# Designing a minibinder for a Halorhodospira SprT-like domain-containing protein

Target sequence: MPTSVAERARFVERETRTWWDRFGTTYPRLNRVATPKVEWLRRGSTAGRADLRRWVVAFNRPMLRRDDGFRIILPDTVVHELAHLAAFHLYDSRGHDAAWRGMMERMGVPPRRTHDLDVTGLPGVQRRWRYRCGCGEVQLSTTRHNRILRGTQIYRCARCHRQLERAED

Starting binder: QDVYFTEKERERDRRLSEREIRETIEEIREQLLSGRPNEKRIEELLNRLDENIEEYRKTLPGGGDIYEY

Predicted structure:
């Protein structure tokens, strides 16, 4: 088991290719699709990011400092982000929809929208704010939350397009 | 990605993000040039700047195609 951040990062990069190959085994239409590039996030509470336009997956490097963070990144976060790219390519999936969920389940990783890692001590962690639409809840950044409070912007749910309103804590 | 944007709404968010980035940078500059910089306040401003930049990125072409966990 790798123990340094650098060894863990190299391991995650290798395992990302291995997991992409597994996606291609399960979904043969992915076989000629390039392995996504891996990038590293330097701060924040986001465990991973999938960039559909750049064909990139990114993972939180500071989380690798701890064993529990490393276990959230590999395999769960890796599979989570690869599933976004795979589901987009195959089904034009966007977000955490049924196609994405189905892929997560077939790959053996629970299809959670958020992780529950204790982010105490990680650099750049920001509070998230609960908002509600006609179809569920959305978490907004402090930046967007403050814009709503100031009255300088409103936001709409990506799924139902209804205006987001503050959910009580 | 969790938020729907028309092009006009995206442009408005972009302008807000640009202003907020400039404002956060000015607050950092003020802290650094003071006779007694406050490290905790500077760290808070750097965290805010990072969020401002991420919000700006979401307003660029292809920004709606970024998904986070």
């Amino acid at each position: 088991m790798p123990t340094s951040v650098a060894e863990r990062a190299r391991f995650v990069e290798r395992e990302t290719r291995t997991w992409w190959d597994r996606f291609g085994t399960t979904y043969p239409r992915l076989n000629r699709v390039a392995t996504p590039k891996v990038e590293w996030l330097r701060r924040g509470s986001t465990a991973g990011r999938a960039d559909l336009r750049r064909w990139v997956v990114a993972f939180n490097r500071p989380m690798l400092r701890r064993d529990d963070g490393f276990r959230i990144i590999l395999p769960d976060t890796v599979v989570h982000e690869l599933a976004h790219l795979a589901a987009f390519h195959l089904y034009d999936s966007r977000g955490h929809d049924a196609a994405w969920r189905g892929m997560m389940e077939r790959m053996g990783v629970p299809p959670r929208r958020t992780h529950d890692l204790d982010v105490t001590g990680l650099p750049g962690v920001q509070r998230r704010w609960r908002y509600r639409c006609g179809c569920g809840e959305v978490q907004l950044s402090t930046t967007r939350h403050n814009r709503i409070l100031r009255g300088t912007q409103i936001y709409r749910c990506a799924r139902c397009h209804r205006q987001l309103e503050r959910a009580e804590d | 990605q969790d938020v729907y944007f028309t092009e006009k709404e995206r442009e408005r968010d972009r302008r807000l993000s640009e202003r907020e980035i400039r404002e956060t940078i000015e607050e950092i500059r003020e802290q650094l040039l003071s006779g007694r910089p406050n490290e905790k306040r500077i760290e808070e401003l750097l965290n805010r700047l990072d969020e401002n930049i991420e919000e700006y990125r979401k307003t660029l072409p292809g920004g709606g195609d970024i998904y986070e966990y």

All structures and binding outcomes here are computed, not measured.

## 1. Y69S

What happens when the binder's C-terminal tyrosine shrinks to serine?

Prediction: The mutant comes out behind the parent sequence. Y69 pairs its backbone with target A47 and G48 and rests against T77, H80, R113, T114 and H115. Serine probably cannot replace that broad contact, though the model cannot place this mutant reliably.

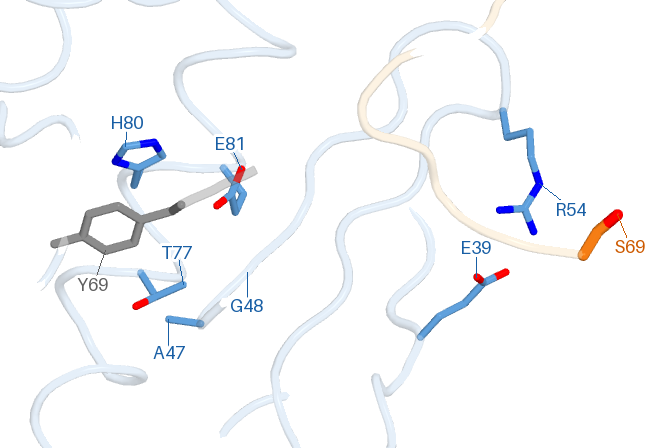
Y69S laid onto the parent's pose near target A47, G48, T77 and H80, with the old side chain gray, the new one orange and target residues blue. Dashes in these pictures mark polar contacts in a single prediction; the text follows the consensus of the predictions, so the two can differ.

## 2. E68Y

How does tyrosine fare in place of glutamate in the binder's terminal strand?

Prediction: It comes out behind. Both side chains lie against target T46 and R49, but only glutamate forms a salt bridge with R49, so the missing charge is the likely cost.

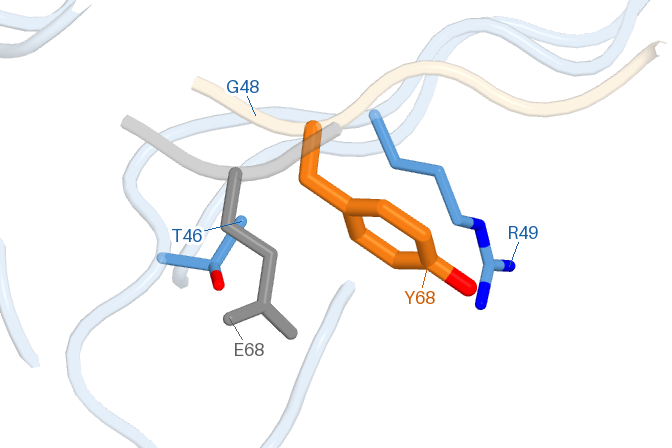
E68Y beside target T46, G48 and R49.

## 3. L46N

What does a polar asparagine do in place of leucine in the binder's second helix?

Prediction: Mutant and parent finish about level. Neither residue holds a steady contact with the target, which may explain the indifference.

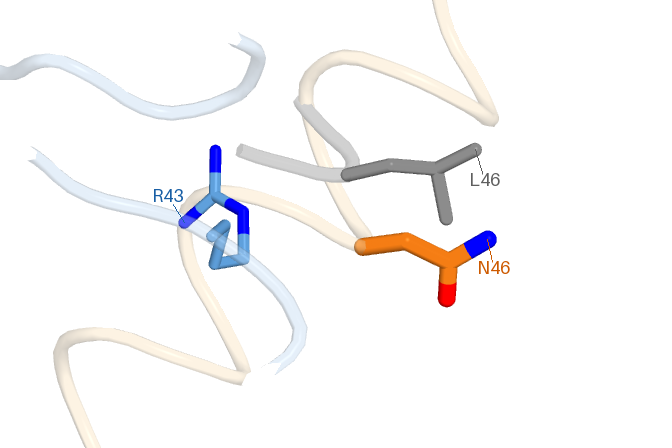
L46N near target R43.

## 4. P61S

What follows when proline becomes serine in the loop after the binder's second helix?

Prediction: This swap falls behind. Proline only grazes target R53, and serine has no lasting contact. Elsewhere, binder E51 loses contacts with target S141, T142 and T143, and binder K58 approaches the like-charged target R128. Proline's rigidity may help position the neighbouring segments.

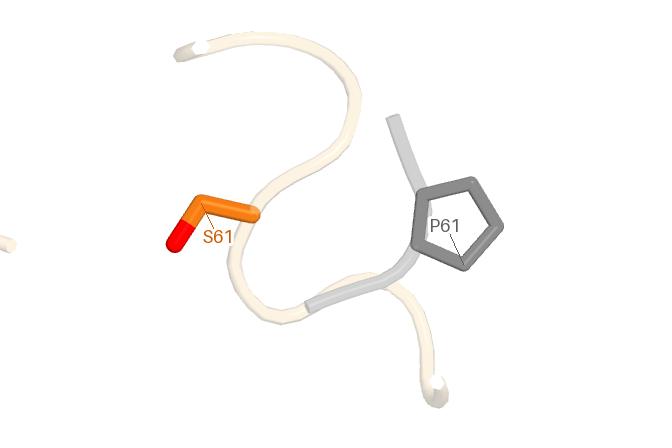
P61S with the old binder laid onto the new pose and no target residue close enough to draw.

## 5. D2Q

What if the aspartate near the binder's N-terminus becomes a neutral glutamine?

Prediction: The two come out about even. The salt bridge to target R113 disappears while the backbone hydrogen bond to A158 remains, suggesting that this charge pair contributes little.

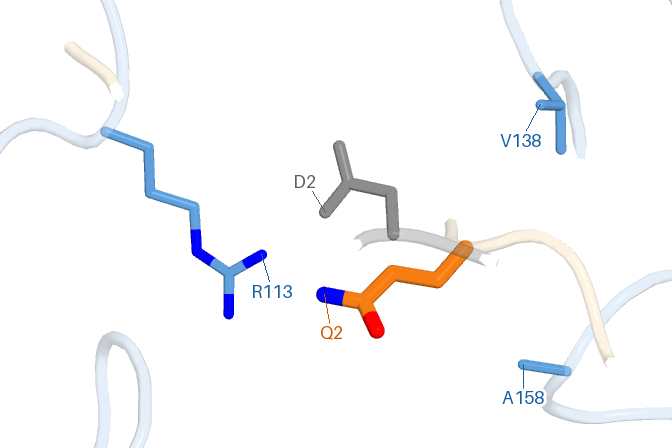
D2Q near target R113, V138 and A158.

## 6. G62W + Y69T

How do tryptophan in the binder's late loop and threonine at its C-terminus fare together?

Prediction: The pair roughly ties with the parent. Where glycine brushes target R53, tryptophan leans on R94. T69 keeps the backbone pairing and touches fewer residues than tyrosine, but adds hydrogen bonds to target H80 and E81. Gains may offset losses, although the two swaps cannot be judged separately.

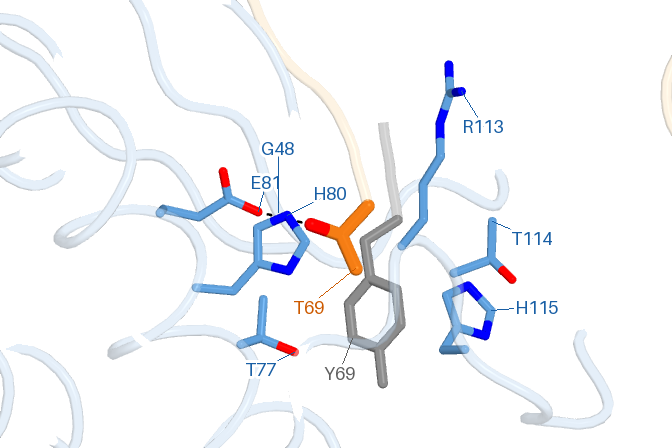
Y69T among target T77, H80, E81 and T114.

## 7. R12F

What comes of exchanging arginine for phenylalanine in the binder's first helix?

Prediction: Neither sequence pulls ahead. A hydrogen bond to the backbone of target T152 gives way to packing against Q153, apparently an even trade.

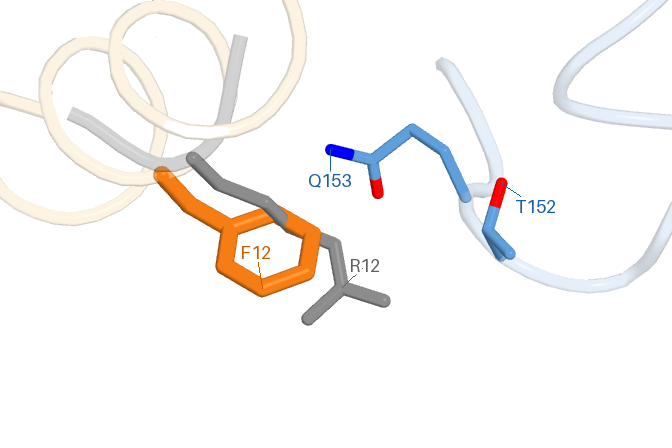
R12F beside target T152 and Q153.

## 8. Y69E

How does glutamate do as the binder's last residue?

Prediction: The mutant ends up behind. E69 loses tyrosine's backbone pairing and only skims the site around target H80, E81 and H115. An acid may sit poorly near E81, and it offers no ring to pack with.

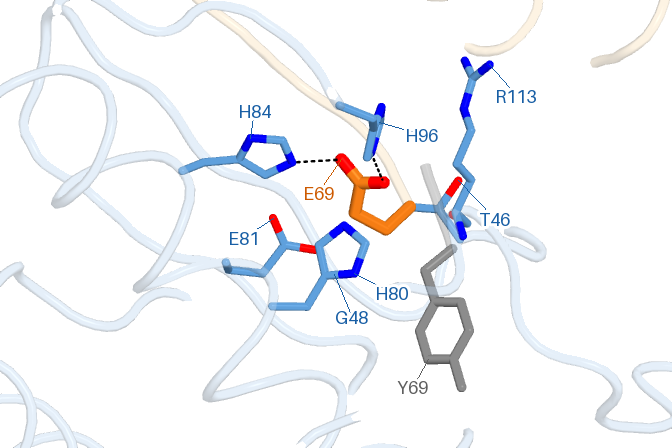
Y69E near target G48, H80, E81 and R113.

## 9. D65Y

What happens with tyrosine replacing aspartate just before the binder's strand?

Prediction: The result is essentially unchanged. The backbone bond and packing with target L52 persist. The salt bridge to R94 is lost, but the ring settles against R94 and F88, plausibly making up the difference.

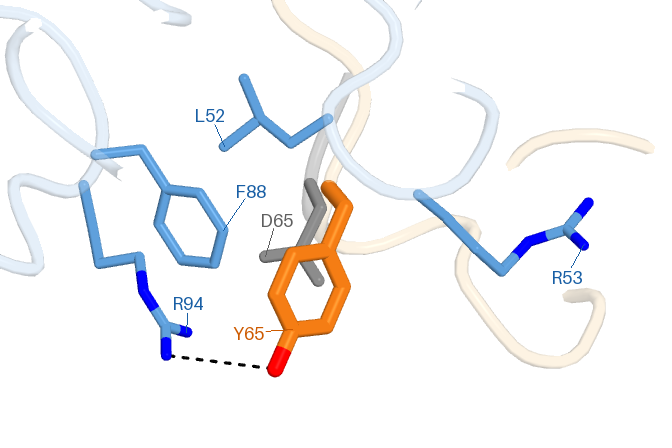
D65Y beside target L52, F88 and R94.

## 10. D2M

What does methionine do in the binder's N-terminal loop?

Prediction: It finishes level with the parent. M2 gives up aspartate's bonds to target R113 and A158 and lies against R144. Binder Y4 also trades its contacts with target R156 for a hydrogen bond to R144, so this loop seems able to rearrange at little cost.

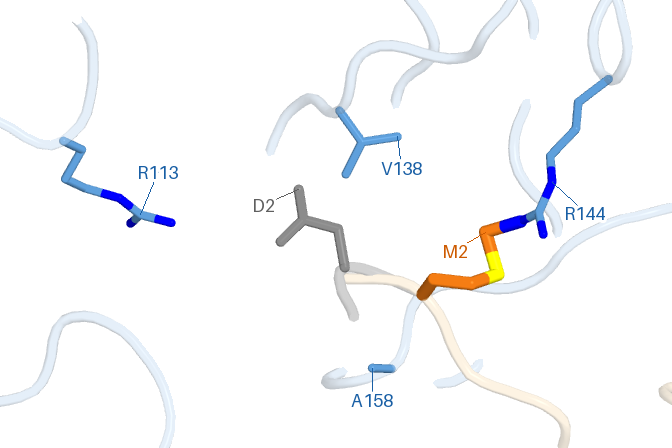
D2M near target R113, R144 and A158.

## 11. G62N + E68D

How does the binder fare with asparagine in its late loop and a shorter acid in its strand?

Prediction: This mutant comes out far ahead and becomes the parent sequence. N62 only brushes target R94, much as glycine brushes R53. D68 keeps the salt bridge to target R49 and the contact with T46, though it no longer packs against R49. Nearby, binder D65 gains a salt bridge to target R53. The loop and strand may be better seated, but these modest changes do not fully explain so large a gain, and neither swap can be credited alone.

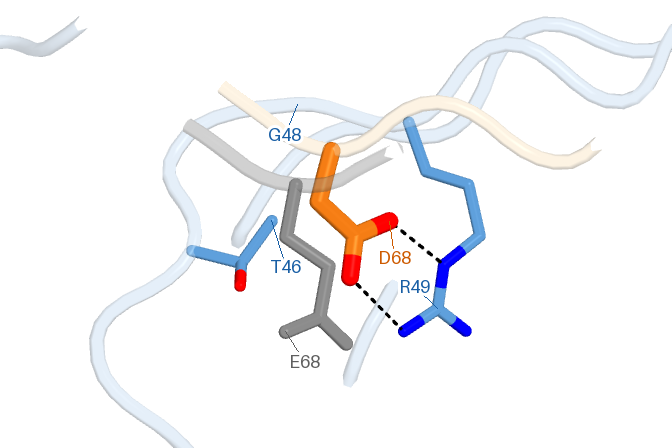
E68D beside target T46, G48 and R49.

## 12. D2I

On this parent, what does isoleucine do at binder position 2?

Prediction: The mutant comes out about even. Aspartate here touches target V138 and bonds to the backbone of A158. Isoleucine instead nestles against L140, Y155 and L164, while binder Q1 takes over the A158 bond. The new hydrophobic contacts bring no clear advantage.

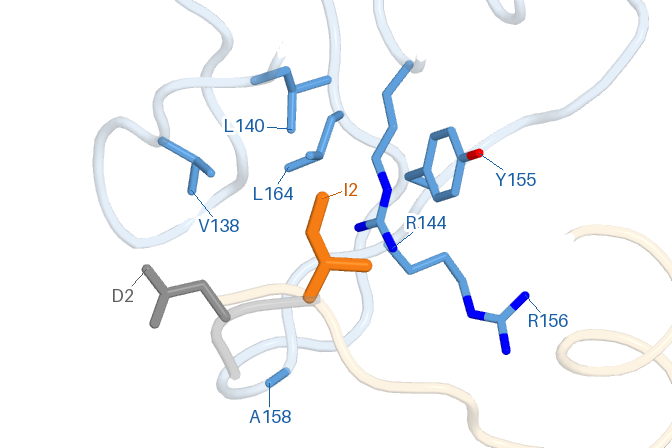
D2I near target L140, Y155, A158 and L164.

## 13. V3L + E51D

What follows from a larger side chain in the binder's N-terminal loop and a shorter acid in its second helix?

Prediction: Together they fall behind. V3 rests on target Y155, whereas leucine hardly reaches A158. E51 packs along target S141, T142 and T143 and hydrogen-bonds to the latter two. D51 abandons them for a salt bridge to target R43, which loses its bonds to binder E43 and N47. Aspartate may be too short to reach T143, though V3L could share the blame.

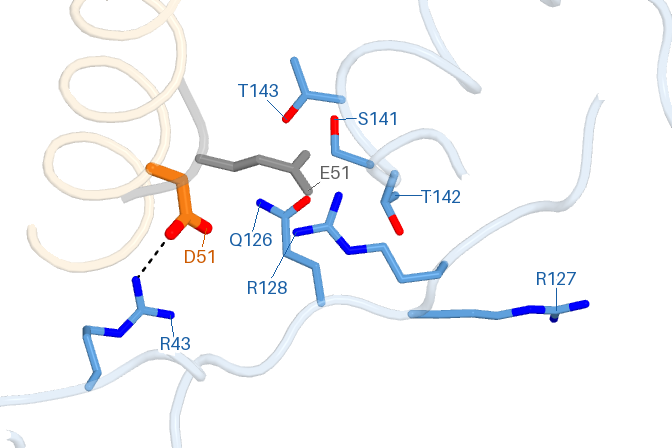
E51D near target R43, S141, T142 and T143.

## 14. Y69H

How does histidine's smaller ring fare at the binder's C-terminus?

Prediction: It trails the parent. H69 keeps the backbone pairing and hydrogen-bonds to target H80 and the R113 backbone, but loses tyrosine's packing against R113 and H115. Binder N47 also loses its backbone hydrogen bond with target Q126. The new polar contacts apparently do not repay these losses.

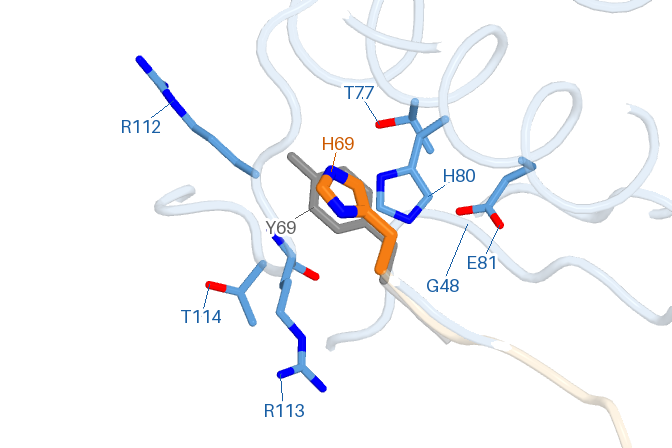
Y69H among target T77, H80, R113 and T114.

## 15. D13V

What happens when aspartate becomes valine in the binder's first helix?

Prediction: The mutant comes out ahead and is carried forward as the parent sequence. D13 forms a salt bridge with target R147 and hydrogen bonds with Q153 and Y155. Valine gives these up and simply packs against Q153 and Y155. A small nonpolar group may suit the spot because tucking a charge against Y155 means stripping away its water. Contacts shift elsewhere too, with binder V3 now reaching target R144 and binder L46 reaching target R43.

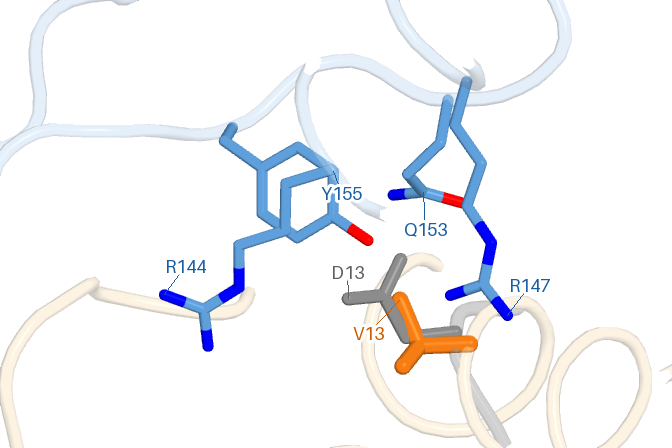
D13V beside target R147, Q153 and Y155.

## 16. E51Q

What if glutamate 51 in the binder's second helix becomes its neutral amide?

Prediction: Glutamine comes out behind. E51 packs against target Q126, S141 and T143, and hydrogen-bonds to both the backbone and side chain of T143. Q51 retains only the Q126 contact, and binder N47 lets go of Q126. Taken with the E51D mutant, this suggests that the site needs both glutamate's reach and its carboxylate.

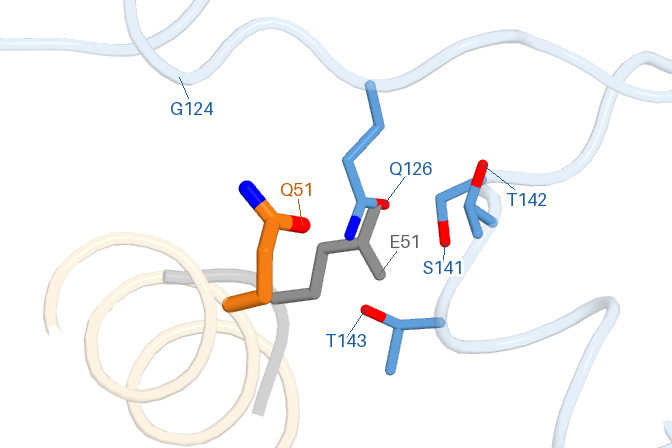
E51Q near target Q126, S141 and T143.

## 17. N47D

How does an acid fare in place of asparagine in the binder's second helix?

Prediction: The swap puts the mutant behind. N47 hydrogen-bonds to target R43 and both packs and forms a backbone hydrogen bond with Q126. D47 makes a salt bridge with R43 and touches G124, but leaves Q126, while binder E51 slips off target S141. Another acid among binder E43, D50 and E51 may disturb how this helix sits.

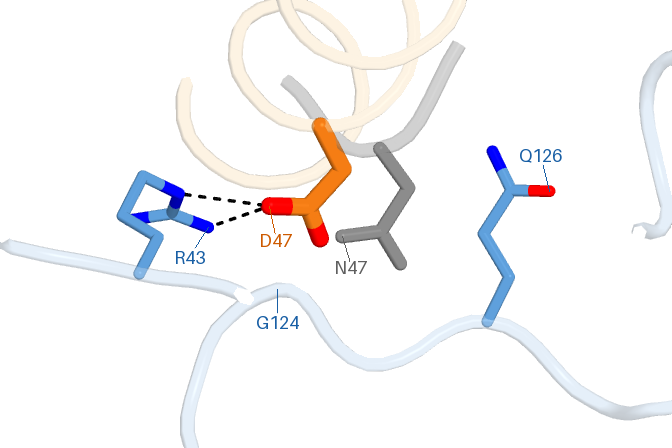
N47D near target R43, G124 and Q126.

## 18. N47D + E51Q

What happens when the acid and amide at these two binder positions trade places?

Prediction: The double mutant finishes behind. D47 bridges to target R43 but loses Q126, and Q51 touches Q126 without holding S141 or T143. The net charge matches the parent's, so where each charge sits appears to matter.

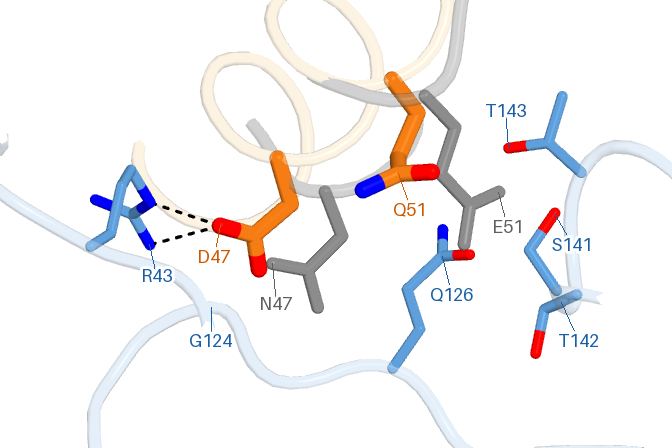
N47D + E51Q near target R43, Q126, S141 and T143.

## 19. R36E + N47D

How does N47D fare alongside a charge reversal in the loop between the binder's helices?

Prediction: This combination lands behind. Neither R36 nor E36 steadily touches the target. D47 bridges to target R43 and this time keeps its Q126 contacts, so losing Q126 cannot be the whole explanation for N47D. Binder position 51 loses target S141 in every mutant carrying D47, a possible common cause.

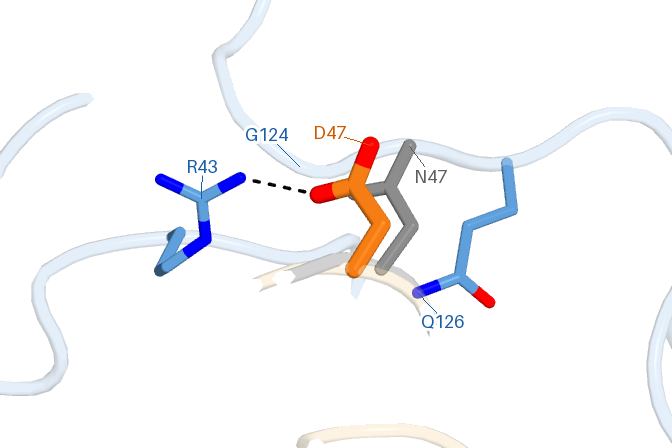
N47D, from the R36E + N47D mutant, near target R43, G124 and Q126.

## The resulting design

The best design carries D13V + G62N + E68D. It comes out far ahead of the starting binder in the prediction, and its interface is modelled with confidence.

Final binder: QDVYFTEKERERVRRLSEREIRETIEEIREQLLSGRPNEKRIEELLNRLDENIEEYRKTLPNGGDIYDY

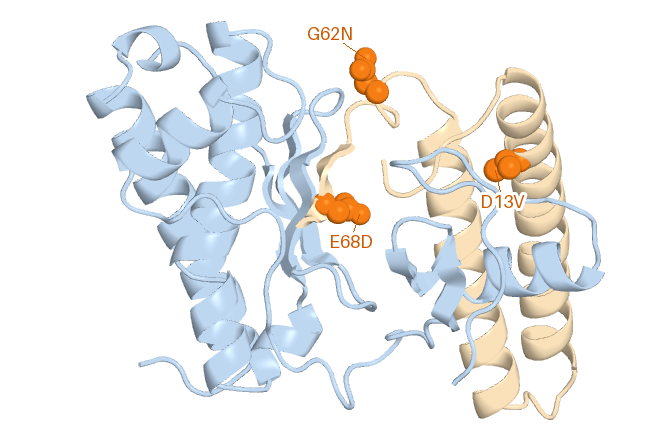
The whole final complex, with the target pale blue, the binder pale orange and side chains that differ from the start as orange spheres.

## What this target wants from a binder

The predictions favor a C-terminal segment whose backbone pairs with target A47, G48, A50 and L52, with binder Y67 against target H84 and R94 and binder Y69 against target H80 and H115. Serine, glutamate and histidine all do worse at position 69, and threonine holds level only in a mutant that also carries G62W. They favor an acid at binder position 68 facing target R49, best as aspartate together with N62, and they favor keeping P61 in the preceding loop.

On the second helix, the predictions favor binder E51 for hydrogen bonding to target T143 and a neutral N47 between target R43 and Q126. On the first, they favor valine over aspartate at position 13, against target Q153 and Y155. Binder E9, E20 and E55 pair with target R156, R147 and R144, though no mutant tests them. Binder positions 2, 12, 46 and 65 tolerate the swaps tried, on the parents where they were tried.

The predictions argue against shortening or neutralizing binder E51, and against adding acids merely because the target is rich in arginine. D47 gains a salt bridge and falls behind, while V13 gives one up and comes out ahead.